The target was a DUF5348 domain-containing protein from Paenibacillaceae, possibly a single domain of it, with the sequence: MTPEPTKEGMIEGYITLGHEGGGSLRHFVSGEKVHAGSYIEVKFGDGWIKGRYEWSFCQGDPIQIRSGRNESFYINEGSLVRIRN

The starting design was a minibinder of 75 residues: SAAAEERAARRALRRLRSEASGDPNPDAWEVEAEVVPAKSKNPAAPTPDGDGEYEIIVFFRDGRTFLIIRRRKPQ

Predicted structure:
Amino acid sequence: MTPEPTKEGMIEGYITLGHEGGGSLRHFVSGEKVHAGSYIEVKFGDGWIKGRYEWSFCQGDPIQIRSGRNESFYINEGSLVRIRN
Amino acid sequence: SAAAEERAARRALRRLRSEASGDPNPDAWEVEAEVVPAKSKNPAAPTPDGDGEYEIIVFFRDGRTFLIIRRRKPQ
Repeated sequence: MTPEPTKEGMIEGYITLGHEGGGSLRHFVSGEKVHAGSYIEVKFGDGWIKGRYEWSFCQGDPIQIRSGRNESFYINEGSLVRIRN
Repeated sequence: SAAAEERAARRALRRLRSEASGDPNPDAWEVEAEVVPAKSKNPAAPTPDGDGEYEIIVFFRDGRTFLIIRRRKPQ
């Protein structure tokens, strides 16, 4: 199955937890690492919510999507997201 | 206050609908926002069942936490 059509310069997939080569916990989207503070969009309804990725490094903790001043969304692994390539 | 929380929840709902404006079928979904107490483990969350698809996301704004529930309307 080919990936869903992506917005220009975006990689879409379900965000998952894995290990970077040094053993550090990290999230991935379609094989790409998700870096702290990086731009991310989260599928909600048939649209996308925009923000910056933040996480505590504690397995089981929700993923924070900082969307503005004093504003965040929280999601878990398995959510459909897209990130810049 | 409760009134301030209700106003904040309504703004959050409008913001979510605006953010999803690229949605080709915005009227296919209903979206609700419910304020969650800081320590609530069961914030009287909706009881989604087999009526249809639903999605729950946690939204934090200005010191308040909301459960945002999106459900696909029945056809």

The site comprised two stretches of the target, Val42 to Lys50 and Ser67 to Ile75, both largely strand. The binder's second strand paired with the backbone of target Ser72 and Tyr74, while side chains from that strand and the first helix covered a hydrophobic patch formed by target Phe44, Ile49, Phe73 and Ile75. The target's acidic Asp46 and Glu71 lay nearby. All structures and binding outcomes described here came from computation, not from experiment. Each candidate was made from the baseline, the best design up to that point, and compared with it.

The first candidate combined W29Y and I57V. Binder Trp29, in the first strand, had hydrogen-bonded to target Asp46, and Ile57, in the second, had rested on target Phe44, Phe73 and Ile75. By the model, the candidate was less likely to bind. It could not be placed reliably on the target, so its contacts offered no explanation and neither swap could be singled out.

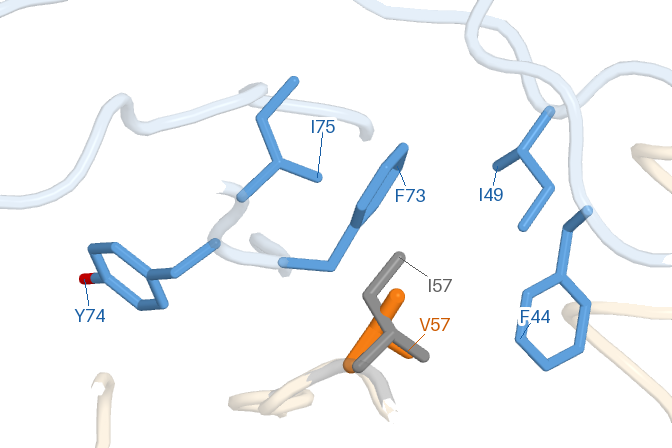
The I57V swap is shown with the old side chain in gray, the new one in orange, and target Phe44, Ile49, Phe73, Tyr74 and Ile75 in blue. In every panel, a dashed line is a polar contact in that particular model; some don't hold up in repeat predictions, and the text doesn't count them.

The swap A20F enlarged a loop residue just past the binder's first helix, where alanine had only grazed target Phe44, Gly47 and Trp48. The model found this candidate more likely to bind, and it became the baseline. The new ring settled against target Phe44, although binder Leu16 lost its hold on target Phe44 and Ile49. Contact between the two aromatic rings probably outweighed that loss.

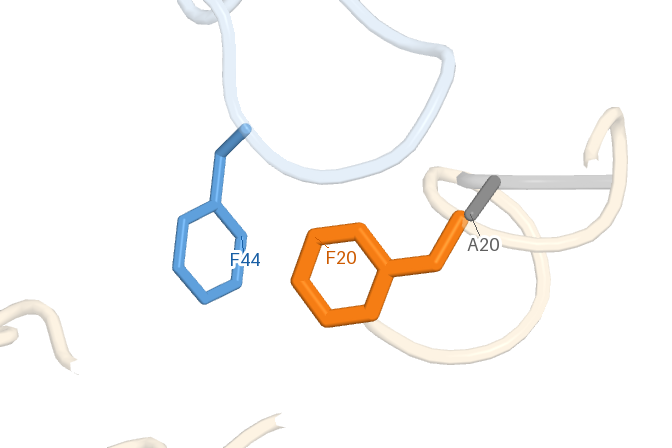
A20F is shown beside target Phe44, with the old binder laid onto the new pose.

Next, E19L was paired with I68T. The binder's helical Glu19 had scarcely reached target Gly47, while Ile68, in the third strand, had leaned on target Phe44. Binding became far less likely in the model, which gave no dependable arrangement of the complex. A smaller, more polar threonine may have covered Phe44 poorly, but this candidate could not separate the two effects.

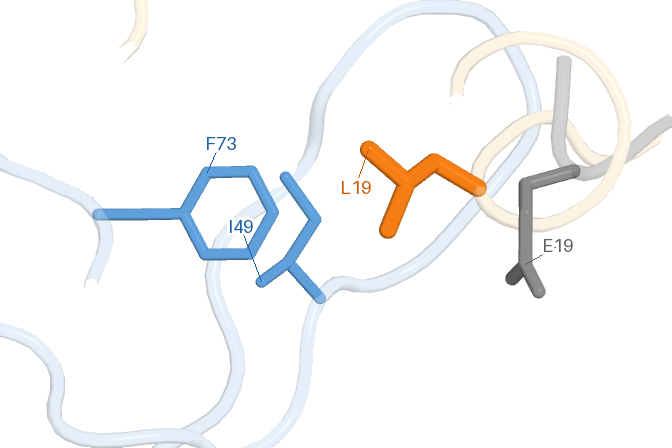
E19L is shown near target Ile49 and Phe73, with the variant laid onto the earlier design's pose.

Another candidate carried I57Q and D62S. Binder Ile57 had sat on the hydrophobic patch, and the loop residue Asp62 had shared a backbone hydrogen bond with target Asn70. This pair, too, was predicted to be far less likely to bind, and its position on the target was uncertain. Burying a polar amide among hydrocarbon side chains is usually costly, which made glutamine the likelier cause without excluding serine.

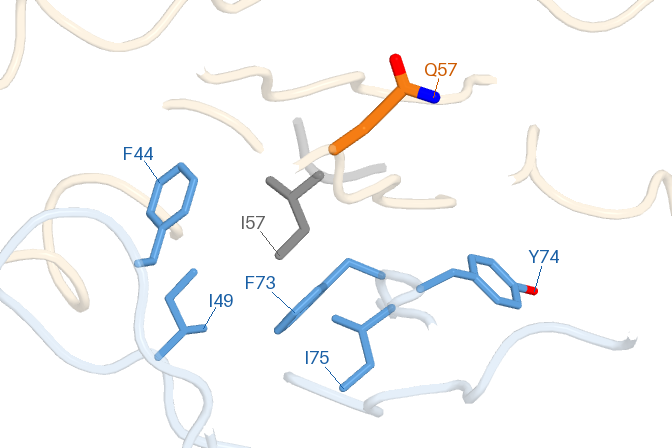
I57Q is shown among target Phe44, Ile49, Phe73, Tyr74 and Ile75.

With I57M, the same isoleucine, in contact with target Phe44, Phe73 and Ile75, was changed alone. The model rated the result less likely to bind. Methionine kept Phe44 and Phe73 but exchanged Ile75 for target Ile49. Elsewhere, binder Trp29 gained contacts with target Gly45 and Asp46, and binder Ala44 met target Pro62. Despite these additions, the flexible chain apparently suited the patch less well than a compact, branched one.

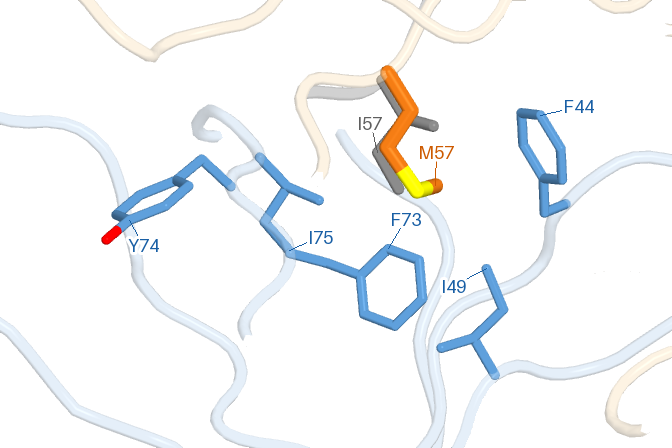
I57M is shown against target Phe44, Ile49, Phe73, Tyr74 and Ile75.

Two helix swaps, L16F and E19L, were then made together. In the baseline, Leu16 touched target Phe73 and Glu19 only brushed target Gly47. The candidate was more likely to bind, by the model, and both swaps were carried forward. Phe16 lay against target Phe44 and Ile49, while Leu19 met target Ser67 and Phe73 and formed a backbone hydrogen bond with target Lys50. Binder Arg15 also bonded to the backbone of Ser67, and binder Phe20 reached target Gly47 and Trp48, though binder Ile57 lost target Ile75. A more hydrophobic helix face probably seated better on the patch. Since E19L was acceptable here, suspicion for its earlier setback fell mainly on I68T.

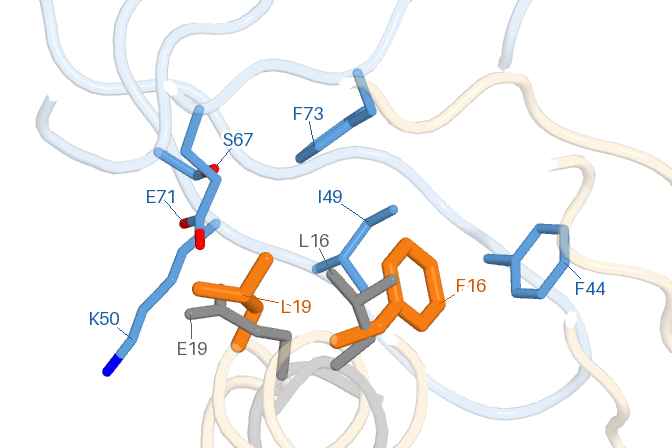
L16F and E19L are shown with target Phe44, Ile49, Lys50, Ser67, Glu71 and Phe73, the old binder laid onto the new pose.

In the binder's second strand, I56V was combined with F60V. Ile56 had made only glancing contact with target Phe44, whereas Phe60 had touched target Asn70 and paired with the backbone of target Ser72. The modelled likelihood of binding rose, making this the new baseline. Val56 remained marginal, and Val60 kept the backbone bond while resting on target Tyr74. Binder Ser21 gained a hydrogen bond to target Lys50, and binder Ile57 recovered target Ile75. Valine's preference for strands may have helped, although neither swap was tested alone.

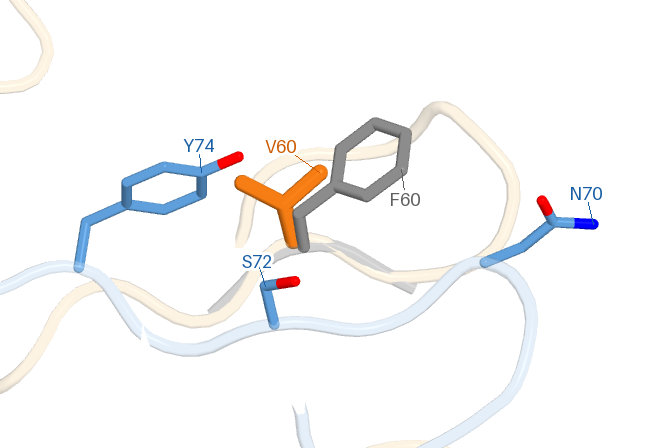
F60V is shown alongside target Asn70, Ser72 and Tyr74.

F20L replaced the binder ring that lay against target Phe44, Gly47 and Trp48. According to the model, it made binding less likely. Leucine touched target Gly47, Trp48 and Ile49 but not Phe44, and the bond from binder Ser21 to target Lys50 disappeared. Together with the original alanine, this suggested that the position benefited from a ring large enough to reach Phe44.

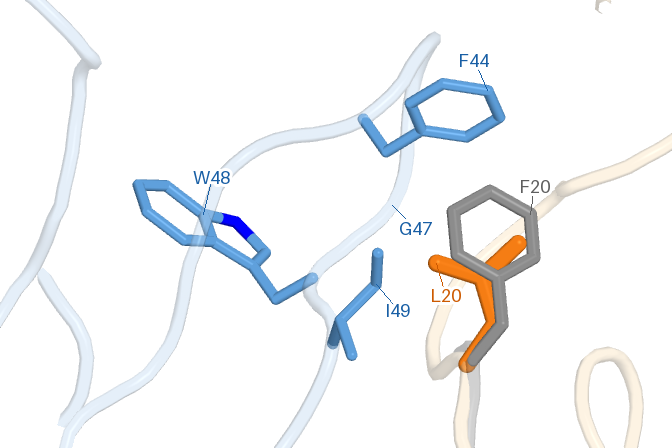
F20L is shown with target Phe44, Gly47, Trp48 and Ile49.

The swaps E55D and F59Y both fell in the pairing strand. Glu55 had touched target Phe44 and hydrogen-bonded to the backbone of target Gly45, and Phe59 had covered target Glu71, Ser72 and Phe73. The model judged the candidate about as likely to bind as the baseline, which was retained. Asp55 touched Phe44 and Gly45 without the hydrogen bond, while Tyr59 stayed on Glu71 and Phe73 and added a hydrogen bond to Glu71. Either both swaps were tolerated or their effects cancelled.

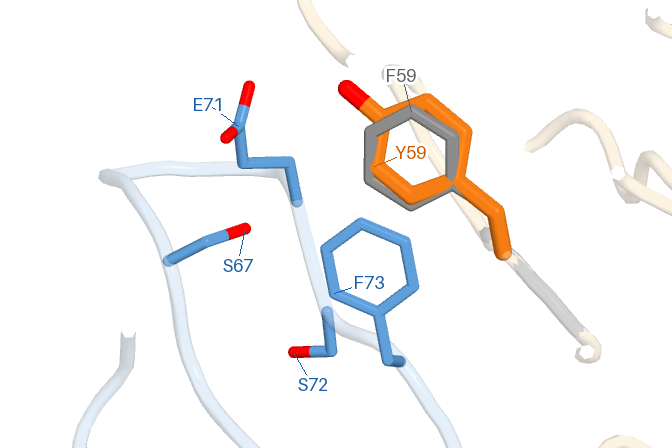
F59Y is shown beside target Ser67, Glu71, Ser72 and Phe73.

R15Y was tried with V60Q. Binder Arg15 had formed a salt bridge with target Glu71 and a hydrogen bond to the backbone of target Ser67, while Val60 had paired with target Ser72 and touched target Tyr74. The combination came out less likely to bind in the model. Tyr15 hydrogen-bonded to both of arginine's partners, and Gln60 added a hydrogen bond to Tyr74, but the salt bridge was gone and binder Phe20 left target Phe44. The new neutral bonds seemingly did not repay those losses.

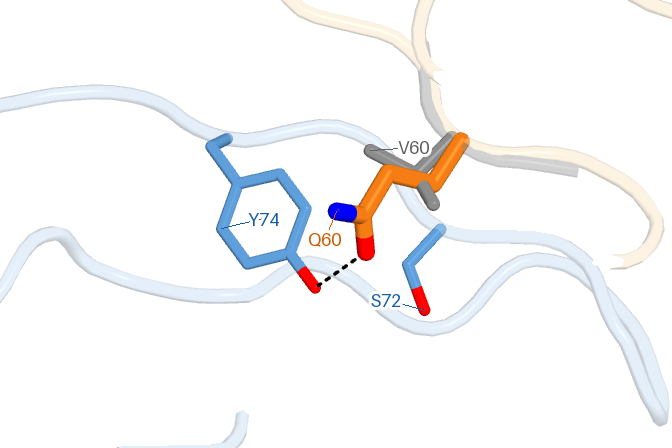
V60Q is shown next to target Ser72 and Tyr74.

W29H altered a binder tryptophan that by then only skimmed target Asp46. The predicted chance of binding fell. Histidine made faint contact with target Asp46 and Gly47, binder Phe16 lost a contact it had acquired with target Phe73, and binder Ser21 switched from target Lys50 to Glu41. The large ring may therefore have mattered indirectly, by supporting the binder's helix and loop.

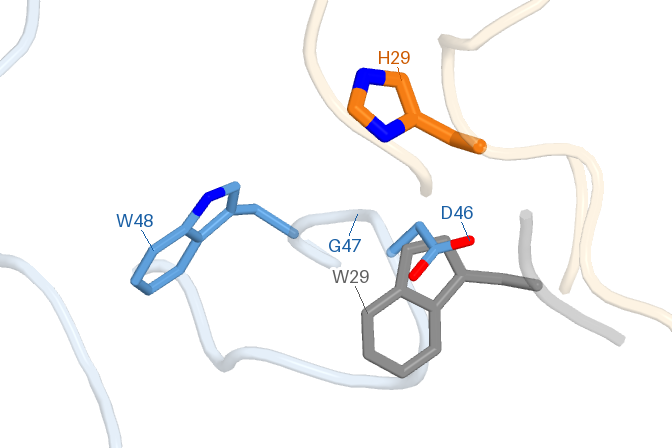
W29H is shown near target Asp46, Gly47 and Trp48, with the old binder laid onto the new pose.

I57V was then examined alone, on a baseline in which Ile57 reached target Phe44, Ile49, Phe73 and Ile75. The shorter side chain left the design less likely to bind, by the model. Valine held only Phe44 and Phe73. Because it keeps isoleucine's branching but has one carbon fewer, the result suggested that reach mattered here as well as shape.

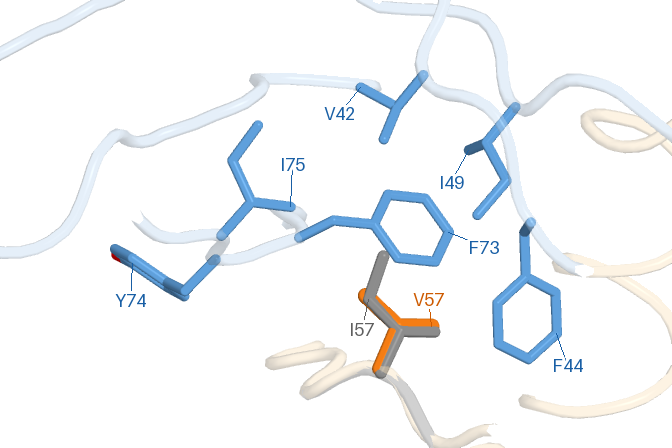
I57V is shown among target Val42, Phe44, Ile49, Phe73, Tyr74 and Ile75.

A further candidate joined E55T to R61K. Binder Glu55 had engaged target Phe44 and the Gly45 backbone, and Arg61, further along the strand, had formed a salt bridge with target Glu71. The model considered it far less likely to bind. Lys61 preserved the bridge, but Thr55 lost the hydrogen bond and hardly reached Phe44, from which binder Phe20 also withdrew. The contacts pointed toward the short threonine as the probable cause.

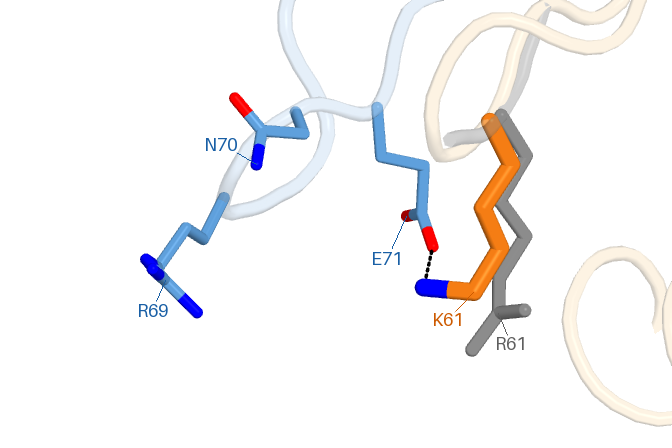
R61K is shown with target Arg69, Asn70 and Glu71.

R15H changed the binder arginine that linked target Glu71 and the backbone of target Ser67. With histidine there, modelled binding was less likely. The new residue retained only a trace of contact with Glu71, and binder Phe16 and Phe20 both lost aromatic partners on the target. Histidine, shorter and mostly uncharged, presumably could not hold the helix in the same position.

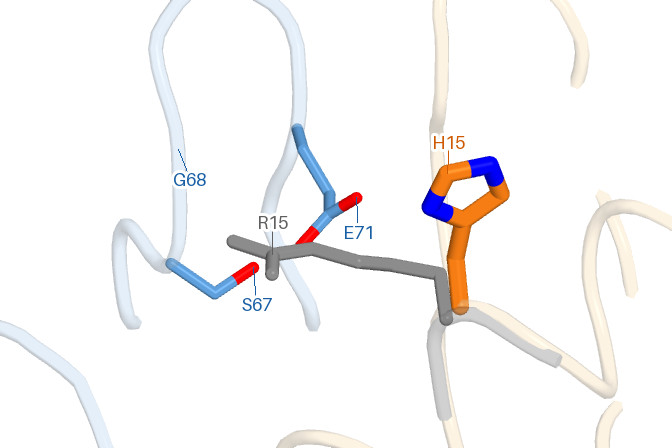
R15H is shown beside target Ser67, Gly68 and Glu71.

The swap V58N concerned a strand residue that met target Tyr74 through both a backbone hydrogen bond and side-chain contact. This candidate was less likely to bind, as the model saw it. Asparagine kept the bond but no longer lay against the tyrosine, and binder Ile57 lost target Ile75. Its polarity and weak preference for strands were both plausible reasons.

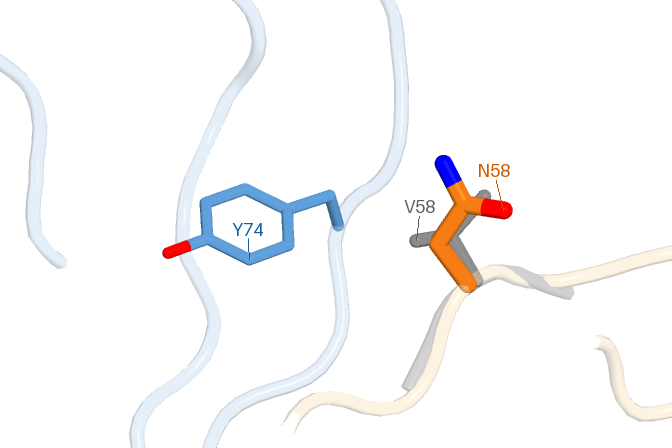
V58N is shown opposite target Tyr74.

W29N returned to the binder tryptophan at the fringe of target Asp46. The model again put the candidate below the baseline in likelihood of binding. Asparagine made no lasting contact with the target, while binder Phe16 lost target Phe73 and binder Phe20 lost target Phe44 and Trp48. As with histidine, these changes at a distance hinted at a structural role for the tryptophan.

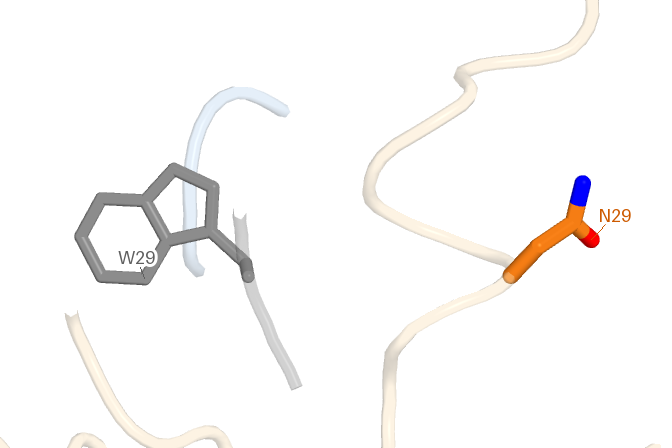
W29N is shown with the old binder laid onto the new pose and no target residue close enough to be drawn.

R61K was also made by itself, at the binder arginine that lay against target Glu71 and paired with its charge. The predicted likelihood of binding was essentially unchanged, and the baseline stood. Lysine reproduced both interactions, so either long, positive side chain appeared adequate. This strengthened the inference that E55T had driven the earlier large drop.

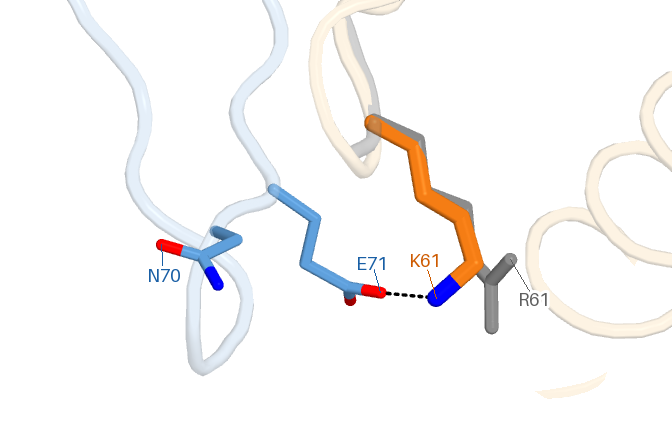
R61K is shown beside target Asn70 and Glu71.

R15K applied the same exchange to binder Arg15, the partner of target Glu71 and the Ser67 backbone. Here the model made binding far less likely. Lysine kept the salt bridge but lost the bond to Ser67, while binder Phe16 and Phe20 parted from target Phe73 and Phe44, respectively. Charge alone thus seemed insufficient, probably because arginine's broad guanidinium group could serve both partners at once. The contacts did not explain why lysine fared worse than histidine.

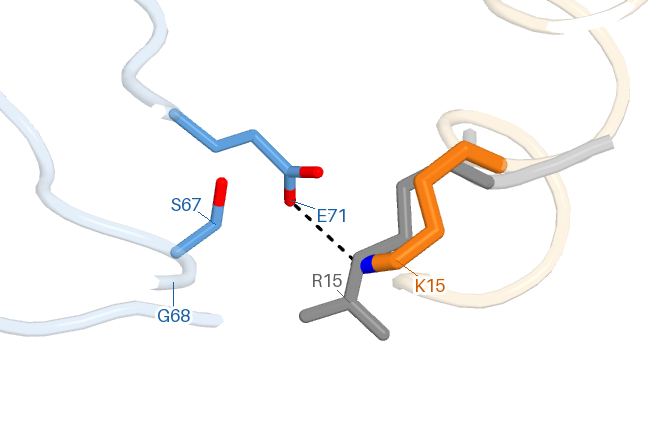
R15K is shown with target Ser67, Gly68 and Glu71.

The best design overall carried L16F, E19L, A20F, I56V and F60V. By the model, it was far more likely to bind than the starting design, and its interface was predicted with confidence. Its sequence was: SAAAEERAARRALRRFRSLFSGDPNPDAWEVEAEVVPAKSKNPAAPTPDGDGEYEVIVFVRDGRTFLIIRRRKPQ

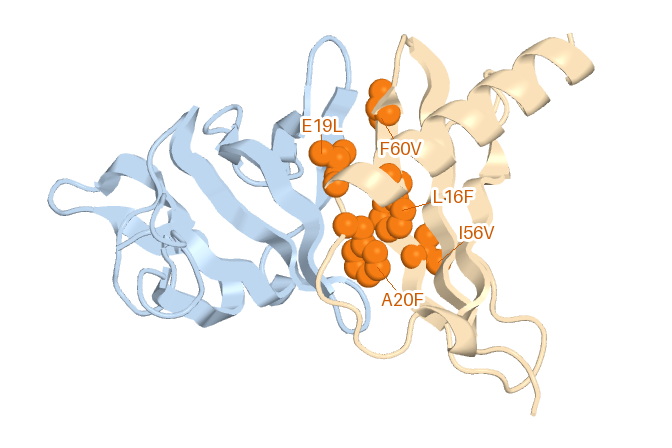
The whole final complex is shown with the target in pale blue, the binder in pale orange, and the side chains that differ from the start as orange spheres.

Taken together, the predictions favored a binder that paired its backbone with target Asn70, Ser72 and Tyr74 and covered the patch of target Phe44, Ile49, Phe73 and Ile75 with hydrophobic side chains. On the binder's strands, this meant isoleucine at position 57, valines at 58 and 60, an aromatic ring at 59 and probably a hydrophobic residue at 68. On its helix and adjoining loop, it meant phenylalanine at 20 and the pairing of Phe16 with Leu19. Around that core, the preferred binder residues were arginine specifically at 15, arginine or lysine at 61, probably an acidic residue at 55, and tryptophan at 29 despite its slight direct contact. The predictions argued against shorter, more flexible or polar replacements at 57, asparagine at 58, smaller residues at 20 or 29, and treating lysine as equivalent to arginine where the side chain also bonded to the target's backbone.